Engineer: The target is an isochorismatase family protein from Hyphomicrobiales, possibly a single domain of it: MSLPTKLVVVMAFDLADNGELAPAFDAVQFDSEERALRSARDLSRKHHGVIAWSRDAEPNIGEYGPPTTIFQSGEIPDME

The starting binder is an antibody Fv: VH: EVQLLESGGGLVQPGGSLRLSCAASGFPIRDLQMAWVRQAPGKGLEWVSRIGIVSNNTHYADSVKGRFTISRDNSKNTLYLQMNSLRAEDTAVYYCAGENLGTLDDDGKPVRTEFQHWGQGTLVTVSS VL: DIQMTQSPSSLSASVGDRVTITCRASQSINSELAWYQQKPGKAPKLLIYKASTLQTGVPSRFSGSGSGTEFSLTISGLQPDDFATYYCQQYYSSPYTFGQGTKVEIK

Structure prediction before any mutation:
Amino acid sequence: MSLPTKLVVVMAFDLADNGELAPAFDAVQFDSEERALRSARDLSRKHHGVIAWSRDAEPNIGEYGPPTTIFQSGEIPDME
Amino acid sequence: EVQLLESGGGLVQPGGSLRLSCAASGFPIRDLQMAWVRQAPGKGLEWVSRIGIVSNNTHYADSVKGRFTISRDNSKNTLYLQMNSLRAEDTAVYYCAGENLGTLDDDGKPVRTEFQHWGQGTLVTVSS
Amino acid sequence: DIQMTQSPSSLSASVGDRVTITCRASQSINSELAWYQQKPGKAPKLLIYKASTLQTGVPSRFSGSGSGTEFSLTISGLQPDDFATYYCQQYYSSPYTFGQGTKVEIK
Repeated sequence: MSLPTKLVVVMAFDLADNGELAPAFDAVQFDSEERALRSARDLSRKHHGVIAWSRDAEPNIGEYGPPTTIFQSGEIPDME
Repeated sequence: EVQLLESGGGLVQPGGSLRLSCAASGFPIRDLQMAWVRQAPGKGLEWVSRIGIVSNNTHYADSVKGRFTISRDNSKNTLYLQMNSLRAEDTAVYYCAGENLGTLDDDGKPVRTEFQHWGQGTLVTVSS
Repeated sequence: DIQMTQSPSSLSASVGDRVTITCRASQSINSELAWYQQKPGKAPKLLIYKASTLQTGVPSRFSGSGSGTEFSLTISGLQPDDFATYYCQQYYSSPYTFGQGTKVEIK
């Protein structure tokens, strides 16, 4: 499987009973920002916090560049 | 090319502790889901633990819950397994493994991926 | 937990033979199944994912099929490099589970 030209990721978070943010599911990737944005909007109705971001691939060296936020809703934990 | 190199194995008595490390190169582990898989001598593969790209997204096999802790340090590009209260049945080669992020299916449910990247393993022997 | 049962546990074969290894899941795992090859003293190597998709760099004599609960790995025209132990693994749900392995030996 080749490295995609862009890594596009959606994450969702819910409040646990103790009030802490917990991932609703493992982070997922998409083949386009457009699909990720649609999914993130739908997820924002179901979850306390949602973020979508992308990073451009450097396929010849196997690296991704800095993240760009596509969508953000609600409360998101501090990302490393 | 992703390269994974485990270390920290050795001989330890029952009840003891060890910390395994898995140094990654060629790719930042911040973008991978990481796992530990073990193999007892002459036996098959057993999944032990996994950690998502969010560090508090951790999962454990029932046989190790409460005794083992998986963690990652993205700045050092390193995965860890802290093993406490070791038992004879924990004797195994421990492999570090990486998996790509999954997708959502048409119903919006997460779909996972397979282990594409493996280290060479490190031997843990728990014996008196 | 989803139990993965491989058959046979071992087999003997000659270079050039066609061999088939099967893997049965205790409940449907859709197509979220991988096959790994492992040689003594080495880490497992991914051969096939999503039940039938060949990993890059794996020879075309390897093929996988199946969905739901029944899966197989076929090696058409066995080569000396193929004598190893093969594992199936479901990644449909946690805990991920492996079959017990199938050792393919020289006859």

Where does it sit?

Analyst: It lies across strands carrying Leu7, Val9, Met11, Phe13, Pro23, Val28, Gln29, Phe30, Arg55 and Tyr64, and a loop containing Phe25, Asp26 and Ala27. Those unprefixed residues are the target's. H: and L: mark the binder's heavy and light chains, each numbered sequentially. All structures and binding effects here are predictions, and nothing is measured. Each variant is compared with the template, the best design so far.

Engineer: What does H:p.Leu101Ala do?

Analyst: It is expected to reduce affinity sharply. H:Leu101, in CDR-H3, rests against Val9 and Gln29 and makes a backbone hydrogen bond to Gln29. With alanine, no reliable binding pose emerges. Alanine keeps the backbone groups but loses most of the side chain, so leucine's hydrophobic bulk probably matters.

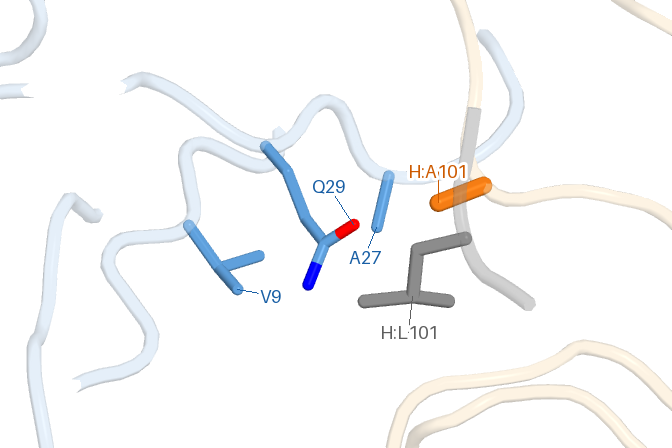
H:p.Leu101Ala beside Val9, Ala27 and Gln29, with the old side chain gray, the new one orange and target residues blue. The close-ups each come from a single predicted structure, whose polar contacts are dashed; the text follows the consensus of the predictions, so the two can differ.

Engineer: And H:p.Val54Thr, in CDR-H2?

Analyst: Predicted affinity is about the same, so the template stays. Valine packs against Phe13 and Pro23, while threonine only grazes Met11 and Pro23. The two have similar branched shapes, which may be why a hydroxyl in place of a methyl is tolerated.

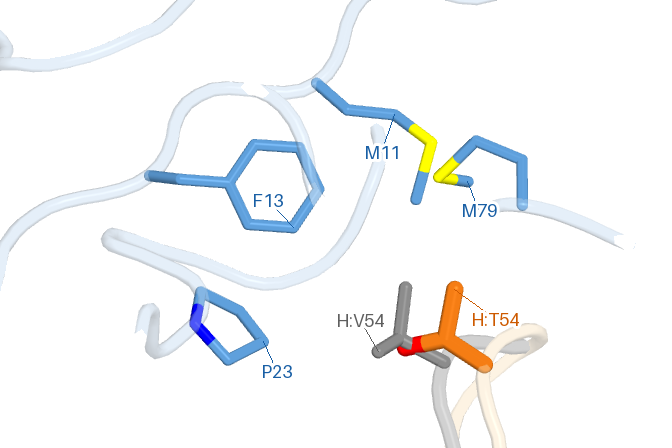
H:p.Val54Thr with Met11, Phe13, Pro23 and Met79.

Engineer: How does H:p.Arg50Val/p.His59Thr fare?

Analyst: Computed binding goes down steeply. In the template's CDR-H2, H:Arg50 forms a salt bridge with Asp26, and H:His59 has no consistent target contact. The variant cannot be placed with confidence. Short, uncharged valine cannot replace that bridge, making it the likelier cause, but the substitutions aren't separated.

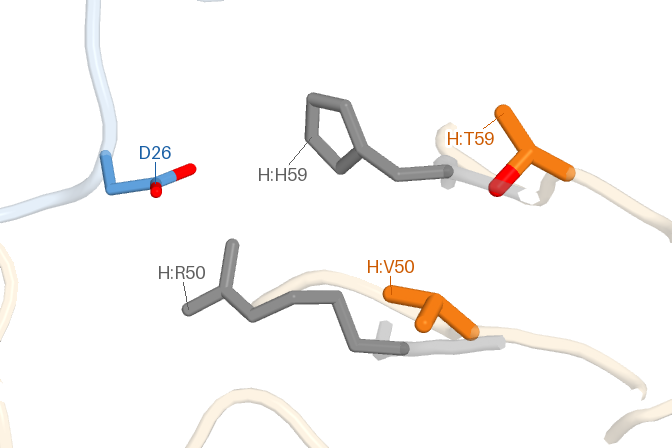
H:p.Arg50Val/p.His59Thr with Asp26.

Engineer: What about H:p.Leu104Tyr?

Analyst: The modelled interaction gets much weaker. This CDR-H3 leucine lies against Val28 and Phe30, and tyrosine does too, so the contacts don't explain the drop. Perhaps a long, rigid ring with a polar tip fits this hydrophobic patch less well.

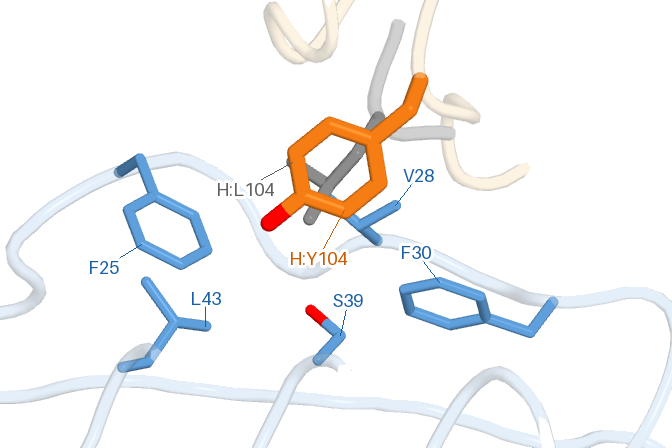
H:p.Leu104Tyr among Phe25, Val28, Phe30, Ser39 and Leu43.

Engineer: And H:p.Pro110Tyr, further along that loop?

Analyst: Computed binding is essentially unchanged, and proline stays. It sits against Phe25, whereas tyrosine leans on Asp26 and Val28 and hydrogen-bonds to the Ala27 backbone. Elsewhere, H:Asn56 gains a hydrogen bond to the Leu21 backbone. The new contacts may simply offset the lost one.

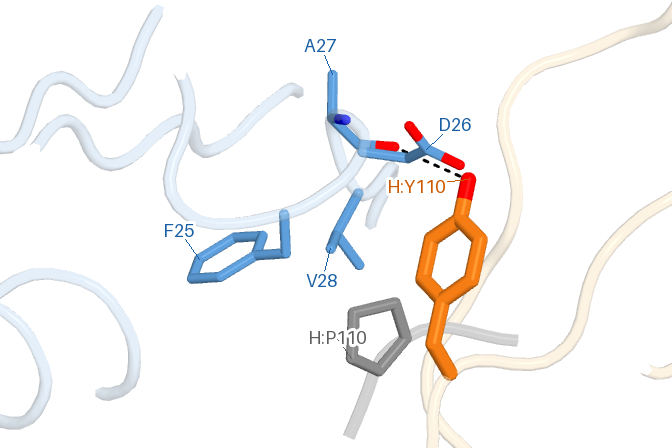
H:p.Pro110Tyr with Phe25, Asp26, Ala27 and Val28.

Engineer: What happens with H:p.Gln33Thr/p.Leu104Tyr?

Analyst: That variant is predicted to bind far more weakly. The template's H:Gln33, in CDR-H1, only brushes Asp26 and Ala27, while H:Leu104 covers Val28 and Phe30. With both replaced, the pose is uncertain. Tyrosine alone already brings a large drop, so we learn only that threonine doesn't rescue it.

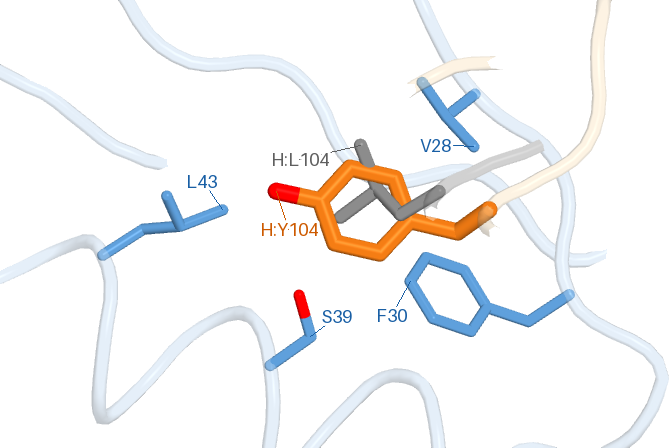
The H:p.Leu104Tyr substitution of this pair, with Val28, Phe30, Ser39 and Leu43.

Engineer: And H:p.Gly102Leu/p.Pro110Trp?

Analyst: Predicted affinity is much lower, with no dependable pose. In the template, H:Gly102 of CDR-H3 hydrogen-bonds to Gln29, backbone to backbone, and H:Pro110 meets Phe25. A side chain at 102 could obstruct that close approach. Position 110 accepts tyrosine, which points suspicion toward the leucine, but tryptophan is larger and could contribute.

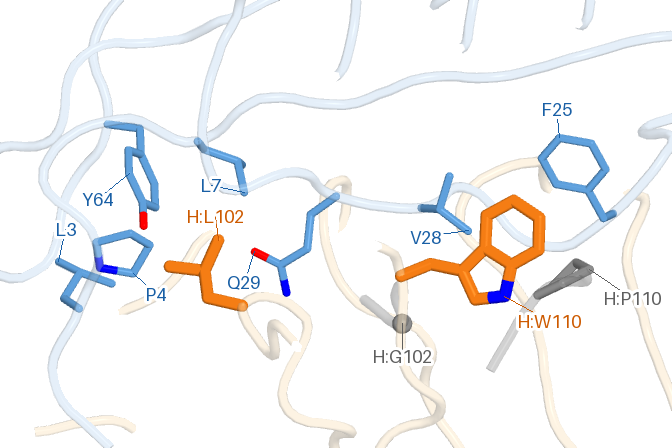
H:p.Gly102Leu/p.Pro110Trp laid onto the template's pose, with Leu3, Pro4, Leu7, Phe25, Val28, Gln29 and Tyr64.

Engineer: How about H:p.Leu101Asn?

Analyst: The modelled interaction gets far weaker. Leucine's contacts with Val9 and Gln29 give way to a complex with no clear arrangement. Asparagine is close to leucine in size but polar. Taken with alanine, this suggests the position needs both bulk and hydrophobic character.

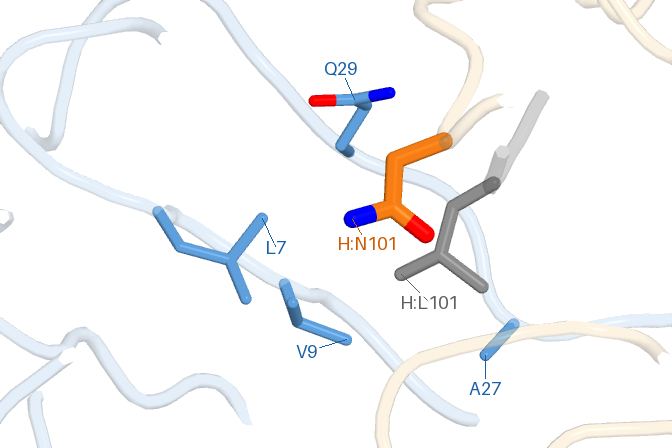
H:p.Leu101Asn laid onto the template's pose, with Leu7, Val9, Ala27 and Gln29.

Engineer: What does H:p.Asp31Ser/p.Gly102Ser give?

Analyst: Computed binding goes down a long way, again without a trustworthy pose. H:Asp31, in CDR-H1, normally touches Leu7 and forms a salt bridge with Arg55. Serine removes that charge, and at 102 it may disturb glycine's backbone pairing with Gln29. Either could be responsible.

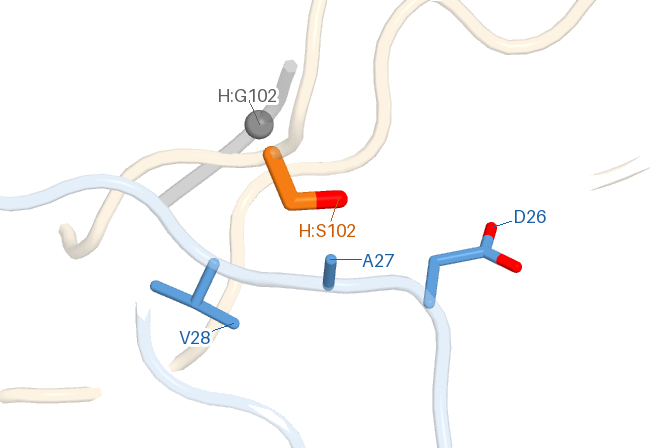
The H:p.Gly102Ser substitution of this pair, with Asp26, Ala27 and Val28.

Engineer: And H:p.Pro110Asp?

Analyst: It is expected to reduce affinity. Aspartate touches Phe25 just as proline does, so no lost contact accounts for it. Since tyrosine is tolerated, proline's rigidity seems dispensable. More plausibly, a negative charge is a poor neighbour for a phenyl ring next to acidic Asp26.

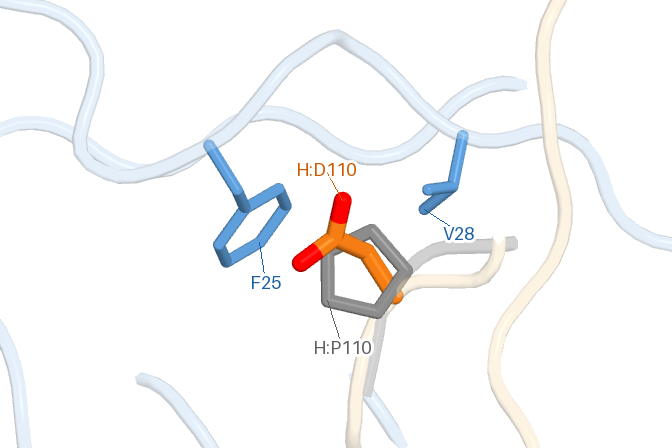
H:p.Pro110Asp with Phe25 and Val28.

Engineer: What about L:p.Thr56Leu, on the light chain?

Analyst: The modelled interaction holds about steady, and the starting design remains the template. This CDR-L2 threonine just skims Met1, and leucine makes no lasting contact. Extra hydrophobic surface presumably offers little with nothing to bury it against.

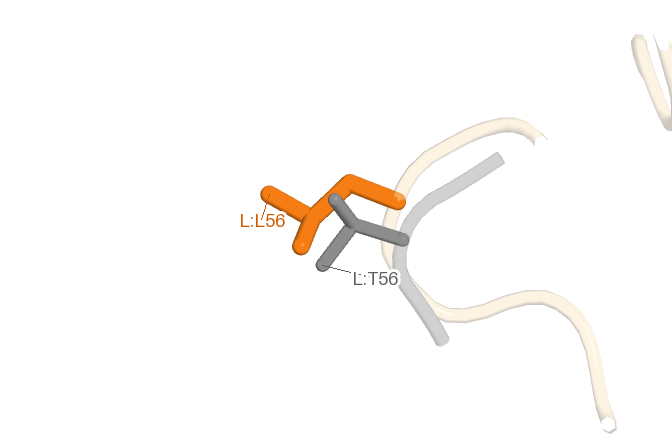
L:p.Thr56Leu with the old binder laid onto the new pose and no target residue close enough to draw.

Engineer: How does H:p.Gln33Asn do?

Analyst: It is predicted to bind more tightly and becomes the template. Glutamine's glancing contacts with Asp26 and Ala27 disappear, and the shorter asparagine has no regular target partner. H:Asn56 gains the hydrogen bond to the Leu21 backbone, but that also appears with H:p.Pro110Tyr, without net benefit. The shorter amide may let neighbouring loops settle, though the contacts leave the reason open.

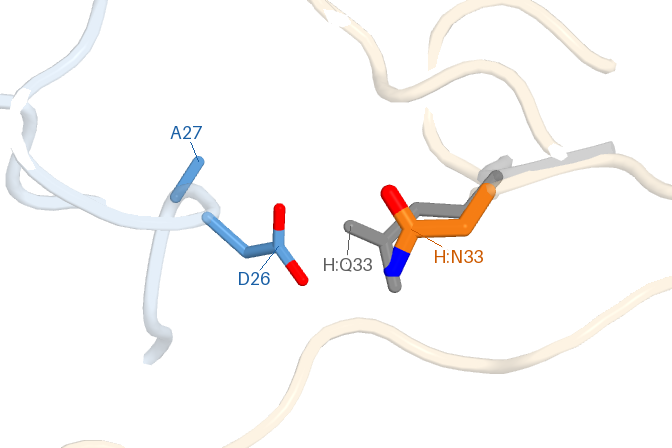
H:p.Gln33Asn with Asp26 and Ala27.

Engineer: With H:Asn33 in place, what does H:p.Ser55Gln do?

Analyst: Predicted affinity hardly moves, so serine stays. It makes no steady contact from CDR-H2, and the longer glutamine only just reaches Glu80. H:Pro28 gains packing against Tyr64, while H:Asn56 loses its bond to Leu21. This looks like a peripheral position where either polar side chain will do.

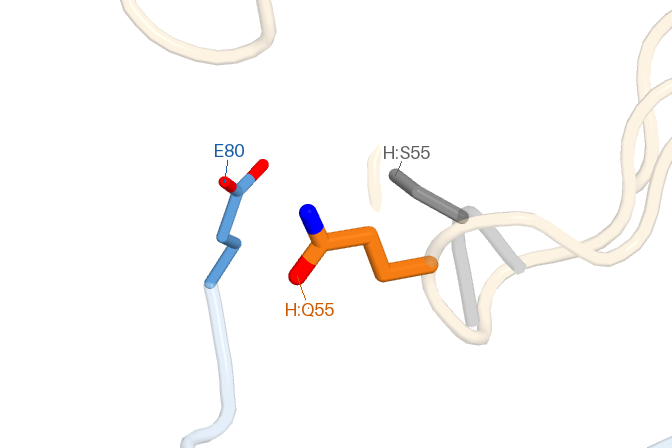
H:p.Ser55Gln with Glu80.

Engineer: And H:p.Asp31Glu/p.Asn56Phe?

Analyst: Computed binding goes up, and both substitutions join H:Asn33 in the template. Glutamate keeps aspartate's Leu7 contact and Arg55 salt bridge, and its longer chain also packs against Arg55. In CDR-H2, phenylalanine trades asparagine's hydrogen bond to Leu21 for packing against Phe13, Ala22, Pro23 and Pro77, a nonpolar cluster that suits an aromatic ring.

Around them, H:Pro28 shifts from Glu63 to Tyr64, H:Val54 leaves Pro23, and H:Arg30 no longer sits near the like-charged Arg55. Added burial and less repulsion could both help, but neither substitution can be credited separately.

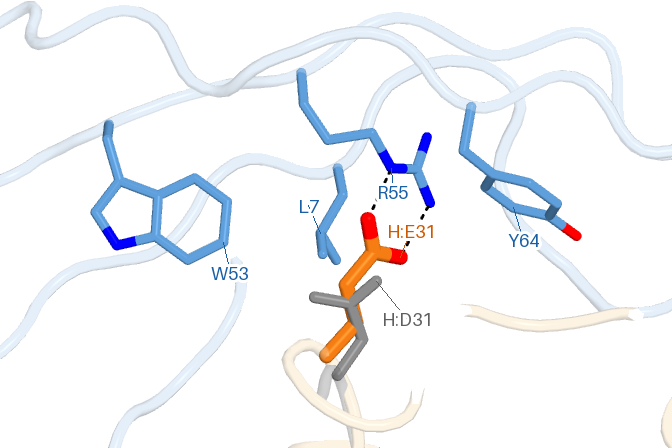
The H:p.Asp31Glu substitution of this pair, with Leu7, Trp53, Arg55 and Tyr64.

Engineer: What does H:p.Arg50Tyr do to that template?

Analyst: Predicted affinity is much lower. Arginine's salt bridge with Asp26 becomes a hydrogen bond from neutral tyrosine, and H:Phe56 loses Ala22. There is new packing of H:Ile53 on Trp53 and H:Arg112 on Asp26, and H:Thr103 hydrogen-bonds to the Gln29 backbone, but these don't compensate. In line with the earlier valine variant, Asp26 appears to need a positive partner here.

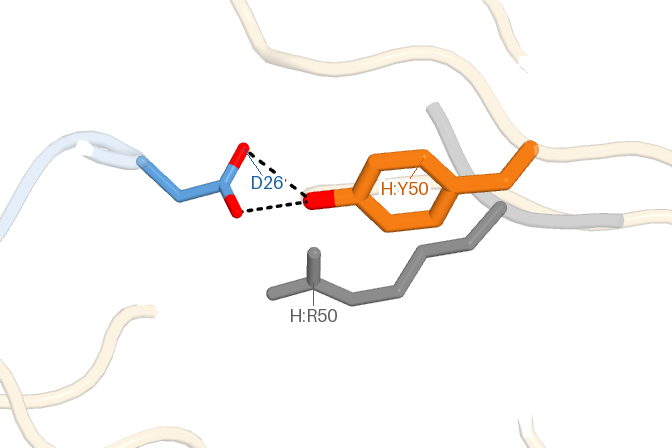
H:p.Arg50Tyr with Asp26.

Engineer: And H:p.Asn57Glu/p.Thr103Met?

Analyst: The modelled interaction gets weaker, so neither is kept. At 57, in CDR-H2, glutamate retains asparagine's Pro23 contact but replaces its hydrogen bond to Asp26 with a nearby like charge. At 103, in CDR-H3, threonine lightly touches Val28 and Gln29, whereas methionine packs against Gln29 and Phe30.

Meanwhile H:Phe56 loses Phe13 and Ala22, H:Phe27 moves from Leu3 to Leu7, H:Pro28 meets Arg55, and H:Arg30 again comes close to Arg55. Repulsion at Asp26 is a plausible cause, though methionine's own effect is unknown.

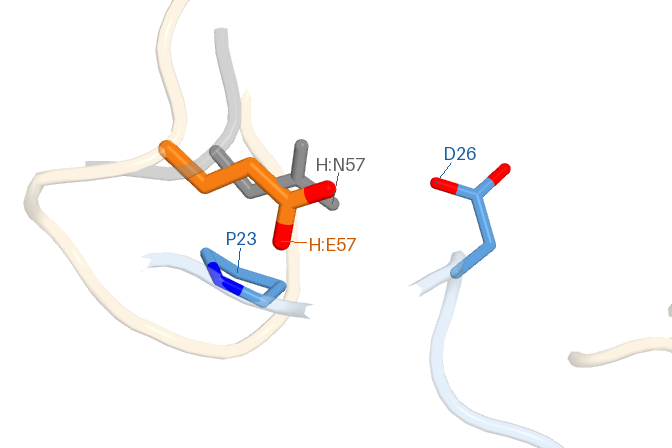
H:p.Asn57Glu with Pro23 and Asp26.

Engineer: Which design is best overall?

Analyst: The one carrying H:p.Asp31Glu/p.Gln33Asn/p.Asn56Phe. It is predicted to bind much more tightly than the starting design, with a confidently modelled interface.

Its sequence is: VH: EVQLLESGGGLVQPGGSLRLSCAASGFPIRELNMAWVRQAPGKGLEWVSRIGIVSFNTHYADSVKGRFTISRDNSKNTLYLQMNSLRAEDTAVYYCAGENLGTLDDDGKPVRTEFQHWGQGTLVTVSS VL: DIQMTQSPSSLSASVGDRVTITCRASQSINSELAWYQQKPGKAPKLLIYKASTLQTGVPSRFSGSGSGTEFSLTISGLQPDDFATYYCQQYYSSPYTFGQGTKVEIK

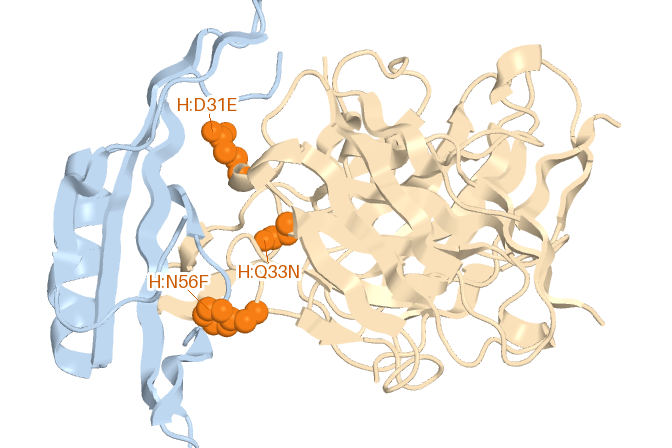
The whole final complex, with the target pale blue, the binder pale orange and side chains that differ from the start as orange spheres.

Engineer: So what does this target want from a binder?

Analyst: The predictions favor a heavy-chain interface with hydrophobic packing on the strands and complementary charges beside it. In CDR-H3, that means leucine at H:101 against Val9, Ala27 and Gln29, and leucine at H:104 against Val28 and Phe30. Glycine at H:102 pairs with the Gln29 backbone and is worth keeping, although its replacements are never seen alone.

Asp26 takes salt bridges from H:Arg50 and H:Arg112 and a hydrogen bond from H:Asn57. Arg55 pairs with an acid at H:31. The best design combines glutamate there with an aromatic ring at H:56, over Phe13, Ala22, Pro23 and Pro77, and the shorter amide at H:33. H:Ile53 and H:Val54 cover Met11, while H:Phe27 and H:Pro28 rest on Tyr64. There is some latitude at H:54, H:55 and L:56, and H:110 accepts proline or tyrosine.

The predictions argue against a small or polar residue at H:101, tyrosine at H:104, loss of the positive charge at H:50, and an acid at H:110 or, less certainly, at H:57 beside Asp26.